Target: polyketide cyclase from Ornithinimicrobium (possibly one domain of the full protein)
Target sequence: MSAATFRTGHEVLVRAPVHRVWRTLTGDVGSWWSTVSRRGSVSASLEPYVGGRVVEENASRPWGTITGWCPAGHLEVRGRMDLPAGVSGLLEVELEETTGGTWLHVLHHVVGPWETARWVRSTDSWRTMAEQVALLAEQSRGSLGPVPDVLQAGGHG
Starting binder, a nanobody: QVQLQESGGGLVQPGGSLRLSCAASGSVRSIRAMGWYRQAPGKQREPVAISTKWKPPEYAEPVKGRFTISRDNAQNKVYLQMNSLKPEDTAVYYCWLERWLGVTESWGQGTQVTVSS

This is the structural model for those sequences.
């Protein structure tokens, strides 16, 4: 029985400057965490440095440990997260500043036995998370100025 | 779709140097990593050097200290400087790219590097 690799994620263009997206993602974790949590509507905290923890309220163990931290650029978290015992995940989040705002990339990697597949169905959670972060970042005063009416879809691949 | 074009391969004597280049064109958004793999006769394709934007480059153990990967993000190019070449480095070298989502890998056609005494 060999281990399998599962990769799930989402990317979205956020109409906000990169530092605001970063603040929403890392400084306002409680405002969007419920979209990721499988423990219902619990909040979480994030210690903003390599070695810092991501901890859900009332949990007996950390959700994960930060293994990559580049402000306004890159966040990497490793840990068991919501996965079964003996299985751990890697969450990568990257911000890419562009003319129309900030691309938010979210990618979750899991290595485990094939039975892990049912637990990895969090792709919809990553999409919901990314969209909630985008919504929150776009709601702040000082958003990027209006996007021109003309088609600006050239930012699509 | 991303297209990868390699250059810089060739024949060199042991101890010599080569510099491989690769240019990415087409849909170059959402690139997570670029790098180089190689395939020697009778062996499986293996990673050589991988560059990501926010982390130090990763190198296969046999090439550490001799090979250096570098990247020009503005022009979507990646380079492999290969110094102190040995006969065991003889292989077809492939430019490689990984995107965040979608079809995640793209490969170049390969360029032959031959180190012969």
């Amino acid at each position: 029985m060999s281990a399998a690799t599962f990769r799930t994620g989402h990317e979205v263009l956020v109409r906000a400057p990169v530092h605001r997206v970063w603040r929403t993602l890392t400084g306002d974790v409680g405002s969007w965490w419920s979209t990721v949590s499988r423990r219902g509507s619990v909040s979480a905290s994030l210690e903003p440095y390599v070695g810092g923890r991501v901890v859900e309220e009332n949990a007996s163990r950390p959700w994960g440990t930060i293994t990559g931290w580049c402000p306004a650029g890159h966040l990497e978290v490793r840990g068991r997260m919501d996965l079964p015992a003996g299985v751990s995940g890697l969450l990568e989040v990257e911000l890419e500043e562009t003319t129309g705002g900030t691309w938010l990339h979210v990618l979750h990697h899991v290595v485990g036995p094939w039975e892990t597949a049912r637990w990895v169905r969090s792709t919809d959670s990553w999409r919901t998370m990314a969209e909630q972060v985008a919504l929150l970042a776009e709601q702040s005063r000082g958003s990027l100025g209006p996007v021109p009416d003309v088609l600006q879809a050239g930012g699509h691949g | 779709q991303v297209q990868l074009q390699e250059s810089g391969g060739g024949l060199v004597q042991p101890g010599g140097s080569l510099r491989l280049s690769c240019a990415a064109s087409g849909s170059v958004r959402s690139i997570r990593a670029m790098g180089w793999y190689r395939q020697a006769p009778g062996k499986q394709r293996e990673p050589v050097a991988i560059s990501t934007k926010w982390k130090p480059p990763e190198y296969a153990e046999p090439v550490k200290g001799r090979f250096t990967i570098s990247r020009d993000n503005a022009q979507n190019k990646v380079y492999l400087q290969m110094n102190s070449l040995k006969p065991e480095d003889t292989a077809v070298y492939y430019c490689w790219l990984e995107r965040w989502l979608g079809v995640t890998e793209s490969w170049g056609q390969g360029t032959q590097v031959t180190v012969s005494s």

Every structure and every effect on binding described here is computed, not measured, so read each one as a prediction. Residues are numbered sequentially along each chain.

## Trp100→Tyr in CDR3

Will Trp100→Tyr let the binder engage the target more strongly than the reference, here the starting design?

Prediction: No, less strongly.

In the reference, the binder's Trp100 lies against target residues Glu92, Glu94, His105 and Leu107. Tyr100 keeps its contact with Glu94 and His105 and adds a hydrogen bond to Glu94, but it no longer reaches Glu92 or Leu107. Elsewhere, the binder's Ser30 loses its hydrogen bond to Glu11. A likely reason is size: tyrosine's smaller ring covers less of this surface, and one new hydrogen bond does not seem to make up for it. The starting design remains the reference.

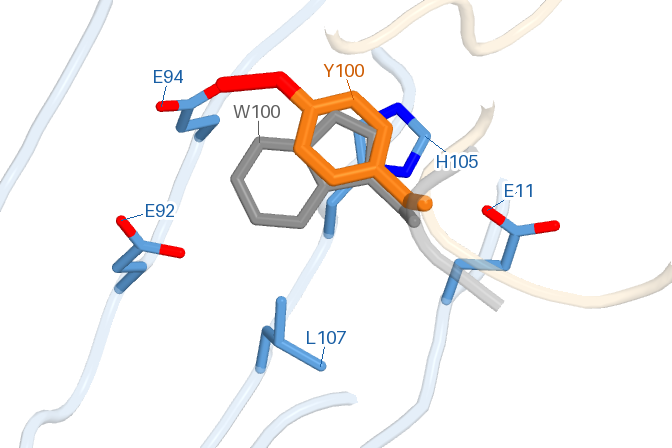
Close-up of Trp100→Tyr with the old side chain in gray, the new one in orange, and target residues Glu11, Glu92, Glu94, His105 and Leu107 in blue. Dashes in these pictures mark polar contacts in a single prediction; the text counts only contacts that most of the models share.

## Ser30→Asn in CDR1

Is the interaction with the target likely to be reinforced by Ser30→Asn?

Prediction: No, it is likely undermined.

Ser30 on the binder hydrogen-bonds to the target's Glu11. Asn30 gives up that bond and rests against His105 instead. The neighborhood shifts too: the binder's Arg29 loses its salt bridge with Glu11, while Trp54 gains a hydrogen bond to Glu94. Asparagine is polar like serine but larger, so the site may have little room for the extra bulk. The mutation is not kept.

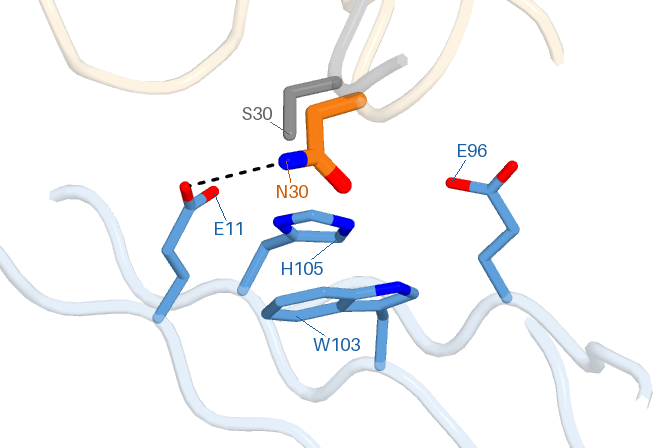
Close-up of Ser30→Asn with target residues Glu11, Glu96, Trp103 and His105.

## Ser30→Pro in CDR1

Does Ser30→Pro weaken binding?

Prediction: Yes, it does, and by a large margin.

The starting point is again Ser30 and its hydrogen bond to the target's Glu11. With proline, the model no longer places the residue reliably, so no replacement contacts can be read. Proline's side chain cannot offer serine's hydrogen bond, and its ring restricts the backbone. Either property could disturb this loop, though the model does not show which matters. Ser30 stays in the reference.

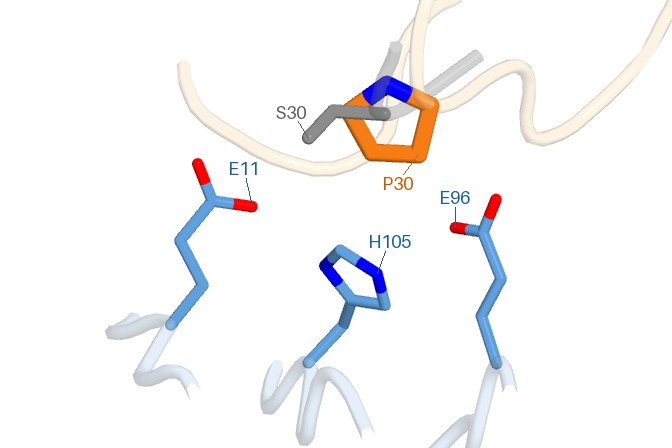
Close-up of Ser30→Pro with target residues Glu11, Glu96 and His105.

## Ser27→Thr in CDR1

Should Ser27→Thr be considered a gain-of-binding variant?

Prediction: No, binding is neutral.

Neither Ser27 nor Thr27 makes a lasting contact with the target. The one change is at a neighbor: the binder's Arg32 now leans on the target's Leu107, with no visible benefit overall. Threonine is serine plus a methyl group, and a small change at a residue that does not touch the target would be expected to matter little. The reference keeps Ser27.

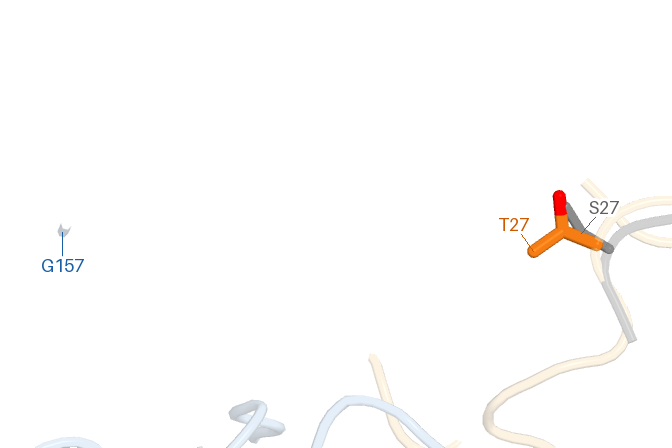
Close-up of Ser27→Thr with target residue Gly157.

## Trp54→Ile in CDR2

Can you tell me whether Trp54→Ile improves or worsens binding to the target?

Prediction: It worsens it, by a wide margin.

Trp54 covers a patch of the target made up of Cys70, Gly73, His74 and Glu94. Once isoleucine takes its place, the residue's position can no longer be trusted, and none of those contacts can be confirmed. Isoleucine is hydrophobic but has no aromatic ring and is much smaller, so it probably cannot cover the same patch. Trp54 remains.

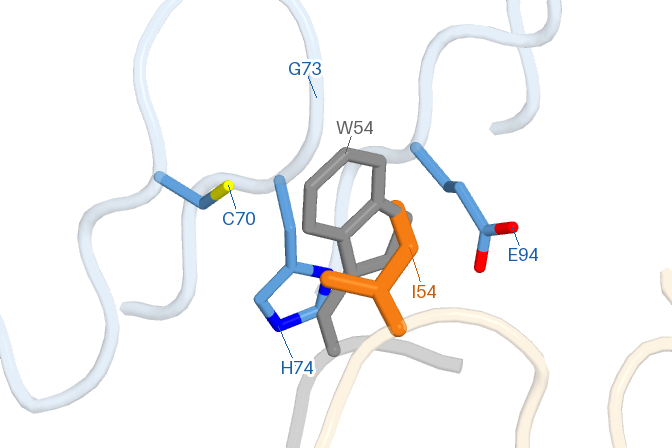
Close-up of Trp54→Ile with target residues Cys70, Gly73, His74 and Glu94.

## Trp54→Gln in CDR2

Is binding to the target worse or better with Trp54→Gln?

Prediction: Worse, and far so.

The same broad contact with Cys70, Gly73, His74 and Glu94 is at stake. Glutamine, like isoleucine, leaves the modeled placement too uncertain to interpret. It can form hydrogen bonds, which isoleucine cannot, yet that polarity brings no rescue. What the two replacements share is the loss of a large aromatic ring, which is the simplest explanation for both results. The reference is unchanged.

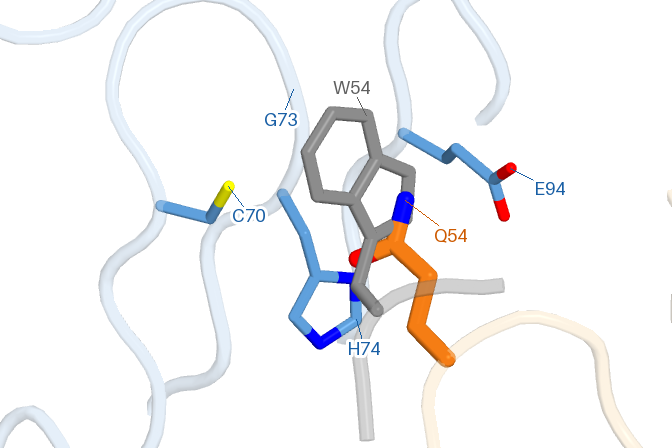
Close-up of Trp54→Gln with target residues Cys70, Gly73, His74 and Glu94.

## Ser27→Gln/Arg29→Lys in CDR1

Will Ser27→Gln/Arg29→Lys let the binder engage the target more strongly?

Prediction: No, less strongly.

Position 27 has no steady target contact before or after. Position 29 changes more: the binder's Arg29 forms a salt bridge with the target's Glu11 and lies against Trp103, while Lys29 does neither. Arg32 picks up contact with Leu107, but the variant still falls behind. Lysine keeps the positive charge, so charge alone does not seem enough to hold these contacts. Because the mutations were made together, the loss cannot be pinned on either one. Both are dropped.

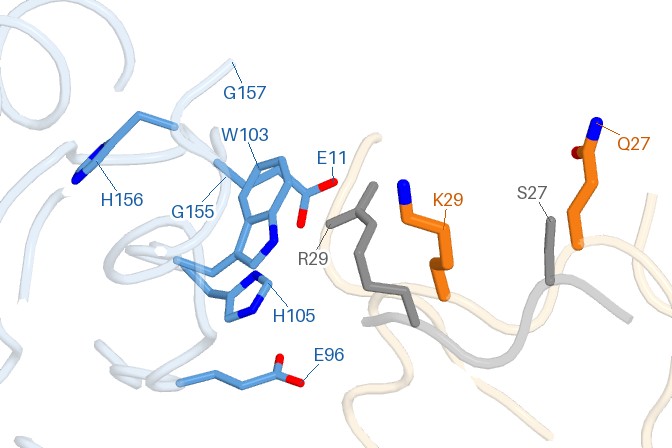
Close-up of Ser27→Gln/Arg29→Lys with target residues Glu11, Glu96, Trp103, His105, Gly155, His156 and Gly157.

## Leu101→Glu in CDR3

Is the interaction with the target likely to be reinforced by Leu101→Glu?

Prediction: Yes, it is likely reinforced.

Leu101 on the binder sits against the target's Gly9, His10 and Glu11. Glu101 stays against Glu11, hydrogen-bonds to that residue's backbone, and forms a salt bridge with Arg127. Trp54 also gains a hydrogen bond to Glu94. There is a cost, since Glu101 and the target's Glu11 are both negative and close together. The pairing of opposite charges with Arg127 probably outweighs that repulsion. This mutation is carried forward, and the reference now has Glu101.

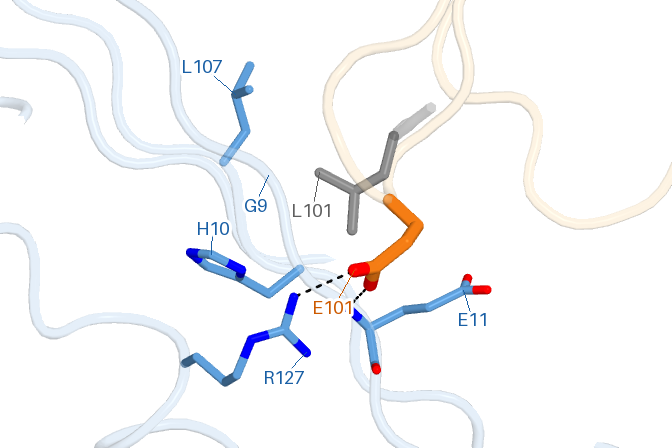
Close-up of Leu101→Glu with target residues Gly9, His10, Glu11, Leu107 and Arg127.

## Val103→Leu in CDR3

Does Val103→Leu, added to Glu101, weaken binding?

Prediction: No, it strengthens it.

The binder's Val103 touches the target's Arg7, Thr8 and Leu107. Leu103 keeps all three and adds Gly9. Around it, contacts are traded: Lys55 gains a salt bridge with Glu92, Arg32 loses its own salt bridge with that same residue, and Trp100 moves off Glu92. Leucine is slightly larger than valine and just as hydrophobic, so it likely fills this spot more fully. The reference now carries Glu101 and Leu103.

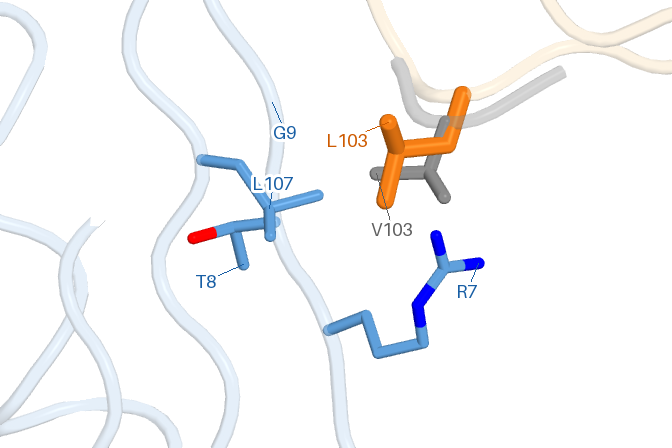
Close-up of Val103→Leu with target residues Arg7, Thr8, Gly9 and Leu107.

## Arg32→Ser/Lys55→Pro in CDR1 and CDR2

Should Arg32→Ser/Lys55→Pro be considered a gain-of-binding variant?

Prediction: No, it loses binding, and heavily.

In the reference, the binder's Arg32 sits near the target's Arg7, a pairing of like charges. Lys55 does more: it forms salt bridges with Glu76 and Glu92 and lies against His74, despite having the positively charged Arg78 nearby. Neither new residue is placed dependably. Proline has no charge and cannot form Lys55's salt bridges, which may explain part of the drop, but the pair leaves each mutation's share unknown. Arg32 and Lys55 both stay.

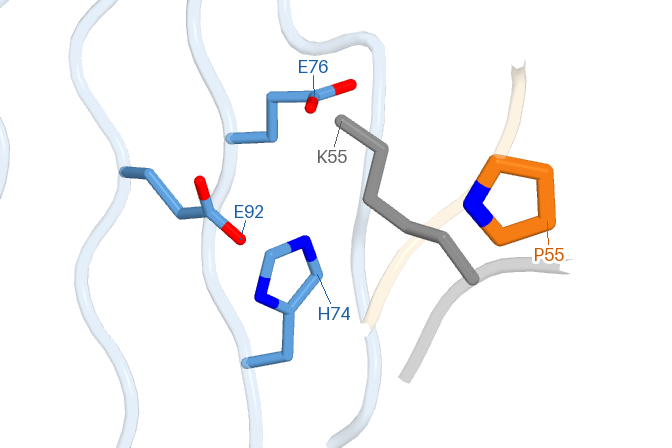
Close-up of Lys55→Pro with target residues His74, Glu76 and Glu92.

## Val28→Ile in CDR1

Can you tell me whether Val28→Ile improves or worsens binding to the target?

Prediction: Neither; it looks neutral.

Val28 makes no steady contact with the target, and neither does Ile28. The two side chains are both hydrophobic and differ by a single carbon. A conservative swap at a residue away from the interface gives little reason to expect a change. The reference keeps Val28.

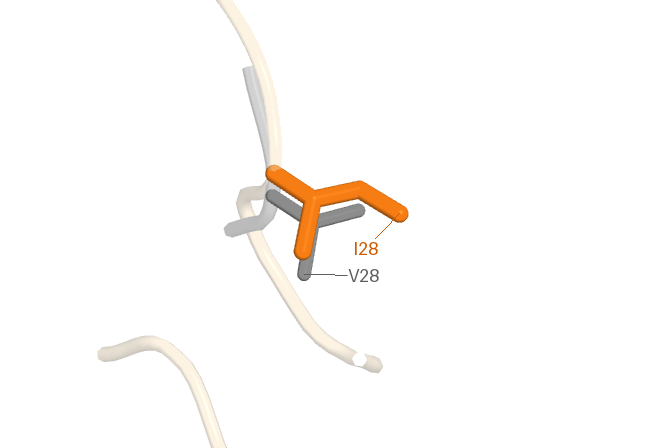
Close-up of Val28→Ile, with no target residue near enough to be drawn.

## Arg32→Ile/Gly102→Asp in CDR1 and CDR3

Is binding to the target worse or better with Arg32→Ile/Gly102→Asp?

Prediction: Worse, by a large margin.

The binder's Arg32 again starts out close to the like-charged Arg7 of the target. Gly102 contributes through its backbone, which hydrogen-bonds to the backbone of the target's Gly9. After the change, neither position is modeled with enough certainty to describe its contacts. Aspartate brings both a side chain and a negative charge to a spot that had neither, and isoleucine removes a positive charge, but the contacts do not show which change does the damage. Neither is adopted.

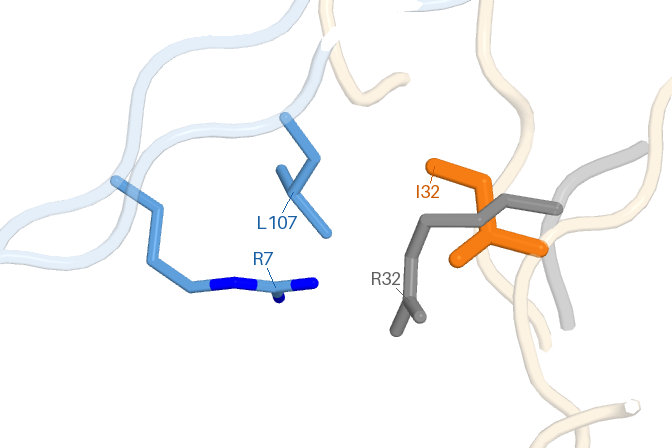
Close-up of Arg32→Ile with target residues Arg7 and Leu107.

## Gly102→Ser in CDR3

Will Gly102→Ser let the binder engage the target more strongly?

Prediction: No, about as strongly.

The contact that matters here runs between backbones, from the binder's residue 102 to the target's Gly9, and Ser102 preserves it. The serine side chain adds no target contact of its own. Serine is small and uncharged, so it can probably be accommodated without disturbing that bond. With nothing gained, Gly102 stays in the reference.

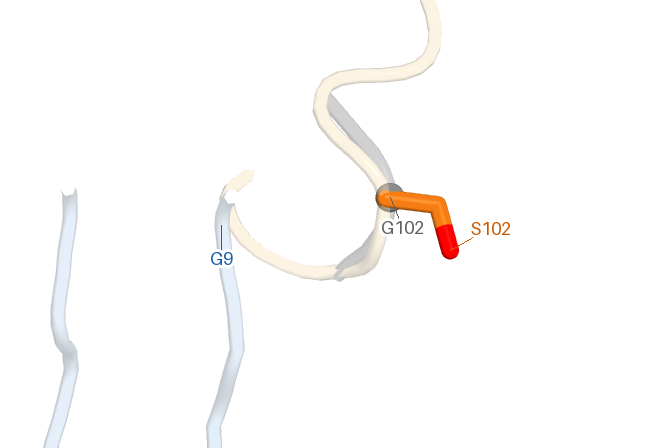
Close-up of Gly102→Ser with target residue Gly9.

## Leu103→Tyr in CDR3

Is the interaction with the target likely to be reinforced by Leu103→Tyr?

Prediction: No, it is likely undermined, and severely.

Tyr103 still touches the target's Arg7, Thr8 and Leu107 but loses the Gly9 contact that Leu103 has. The disruption spreads through the binder: Lys55 loses its salt bridge with Glu92, Trp100 its hydrogen bond to His105, and Glu101 its hydrogen bond to the backbone of Glu11. Arg32 regains a salt bridge with Glu92, which is not enough. Tyrosine is bulkier and more polar than leucine, and probably fits this spot poorly. Leu103 is retained.

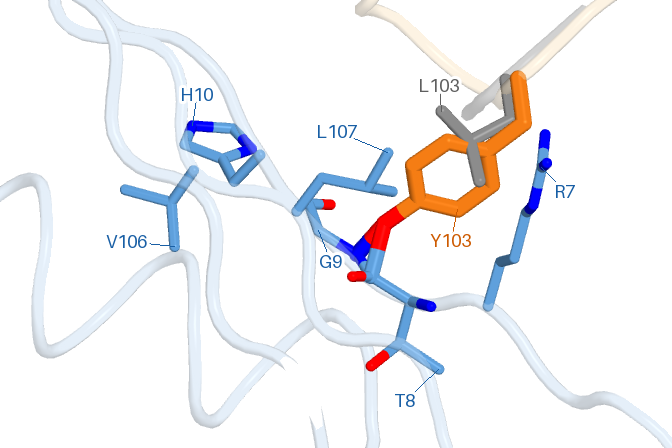
Close-up of Leu103→Tyr with target residues Arg7, Thr8, Gly9, His10, Val106 and Leu107.

## Glu101→Tyr in CDR3

Does Glu101→Tyr weaken binding?

Prediction: Yes, it does.

Glu101 holds a salt bridge with the target's Arg127 and a hydrogen bond to the backbone of Glu11. Tyr101 only rests against Glu11. Nearby, Trp100 loses its hydrogen bond to His105, and the backbone bond between Gly102 and the target's Gly9 disappears. Tyrosine does remove the like-charge clash with Glu11, but being neutral it cannot form a salt bridge with Arg127, a loss that likely counts for more. Glu101 stays.

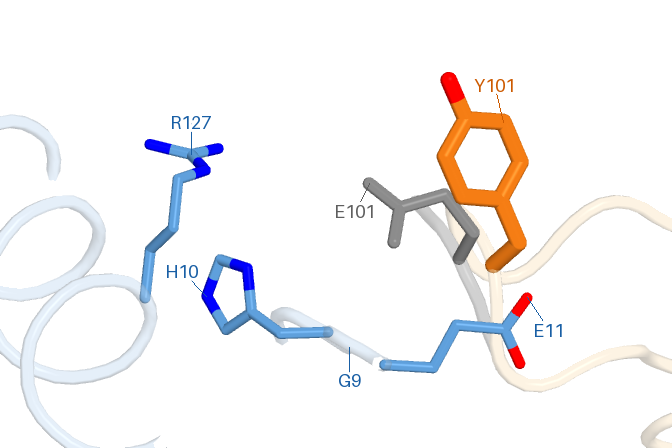
Close-up of Glu101→Tyr with target residues Gly9, His10, Glu11 and Arg127.

## Ser30→Thr in CDR1

Should Ser30→Thr be considered a gain-of-binding variant?

Prediction: No, it loses binding.

Ser30 hydrogen-bonds to the target's Glu11. Thr30 turns to His105 instead, making a hydrogen bond and resting against it. On paper that looks like a fair exchange, yet the variant falls behind. Threonine keeps the hydroxyl group and adds bulk, so limited space is again a plausible reason, though the contacts alone do not settle it. The reference still has Ser30.

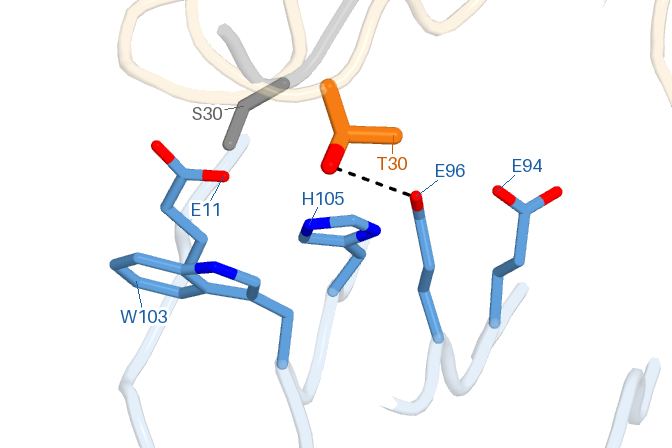
Close-up of Ser30→Thr with target residues Glu11, Glu94, Glu96, Trp103 and His105.

## Arg32→Tyr/Glu98→Pro in CDR1 and CDR3

Can you tell me whether Arg32→Tyr/Glu98→Pro improves or worsens binding to the target?

Prediction: It worsens it, drastically.

Both binder residues sit near the target's Arg7. Arg32 shares its positive charge, while Glu98 forms a salt bridge with it. Neither Tyr32 nor Pro98 can be positioned with any certainty. Proline is uncharged, so Glu98's salt bridge cannot survive the change, and that may well contribute. Still, the two mutations were not tested apart. Arg32 and Glu98 remain.

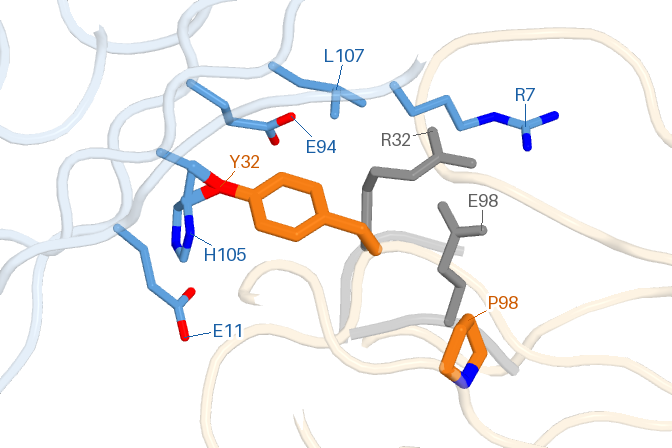
Close-up of Arg32→Tyr/Glu98→Pro with target residues Arg7, Glu11, Glu94, His105 and Leu107.

## Ser30→Gly/Trp54→Tyr in CDR1 and CDR2

Is binding to the target worse or better with Ser30→Gly/Trp54→Tyr?

Prediction: Better.

Gly30 gives up the hydrogen bond to the target's Glu11 and keeps only a marginal contact with it. Tyr54 covers the same residues as Trp54 did: Cys70, Gly73, His74 and Glu94. The binder's Lys53 also comes to rest against Glu94. Tyrosine retains an aromatic ring, which probably lets it preserve this contact. How much each mutation contributes to the gain is unknown. Both are carried forward, joining Glu101 and Leu103.

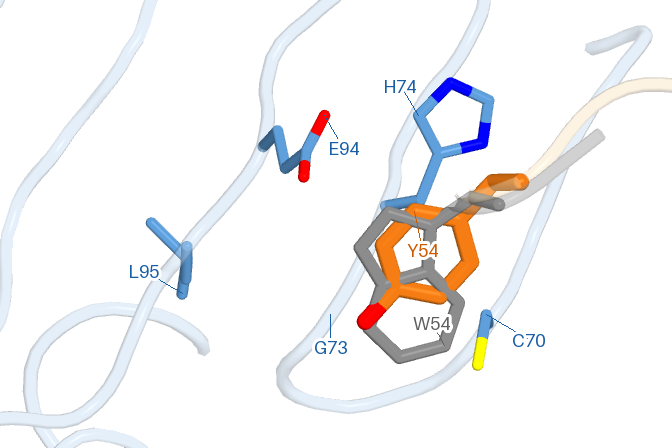
Close-up of Trp54→Tyr with target residues Cys70, Gly73, His74, Glu94 and Leu95.

## The best design

The last variant is the best overall. It combines Ser30→Gly, Trp54→Tyr, Leu101→Glu and Val103→Leu, and is predicted to bind far better than the starting design.

Final sequence: QVQLQESGGGLVQPGGSLRLSCAASGSVRGIRAMGWYRQAPGKQREPVAISTKYKPPEYAEPVKGRFTISRDNAQNKVYLQMNSLKPEDTAVYYCWLERWEGLTESWGQGTQVTVSS

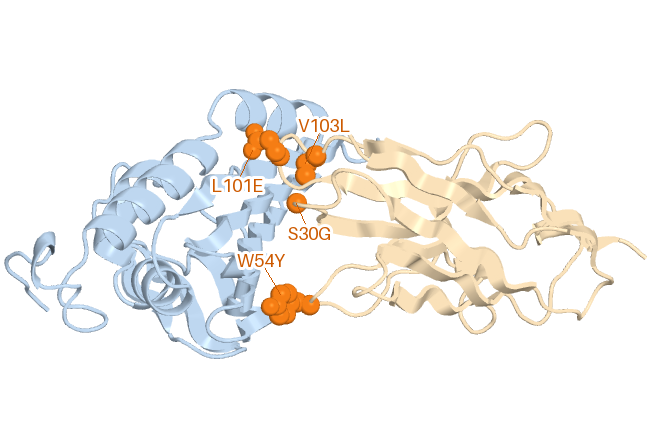
The whole final complex, with the target in pale blue, the binder in pale orange, and the side chains that differ from the start as orange spheres.

## What this target wants from a binder

The predictions favor a binder that matches the target's charges and covers its flatter patches with rings. In CDR3, position 101 wants a negative side chain that can reach Arg127; leucine and tyrosine there both do worse. Position 103 wants a mid-sized hydrophobic residue, with leucine ahead of valine and tyrosine far behind. Position 100 favors tryptophan over tyrosine. Position 102 tolerates glycine or serine, as long as its backbone bond to Gly9 is kept.

In CDR2, position 54 needs an aromatic ring against Cys70, Gly73, His74 and Glu94. Tyrosine serves in the best design, though it arrived together with Gly30, while isoleucine and glutamine fail badly. Lys55, placed between Glu76 and Glu92, looks worth keeping.

In CDR1, position 30 seems to prefer a small residue: asparagine, threonine and especially proline all do worse than serine, and glycine appears in the best design. Arg29, facing Glu11, Glu96 and Trp103, is best left as arginine, as is Glu98 opposite Arg7 as glutamate, though both were changed only alongside other residues. Every variant that replaces Arg32 does far worse, but always with a second mutation, so its own role remains open. Small changes at positions 27 and 28, away from the interface, bring no predicted gain.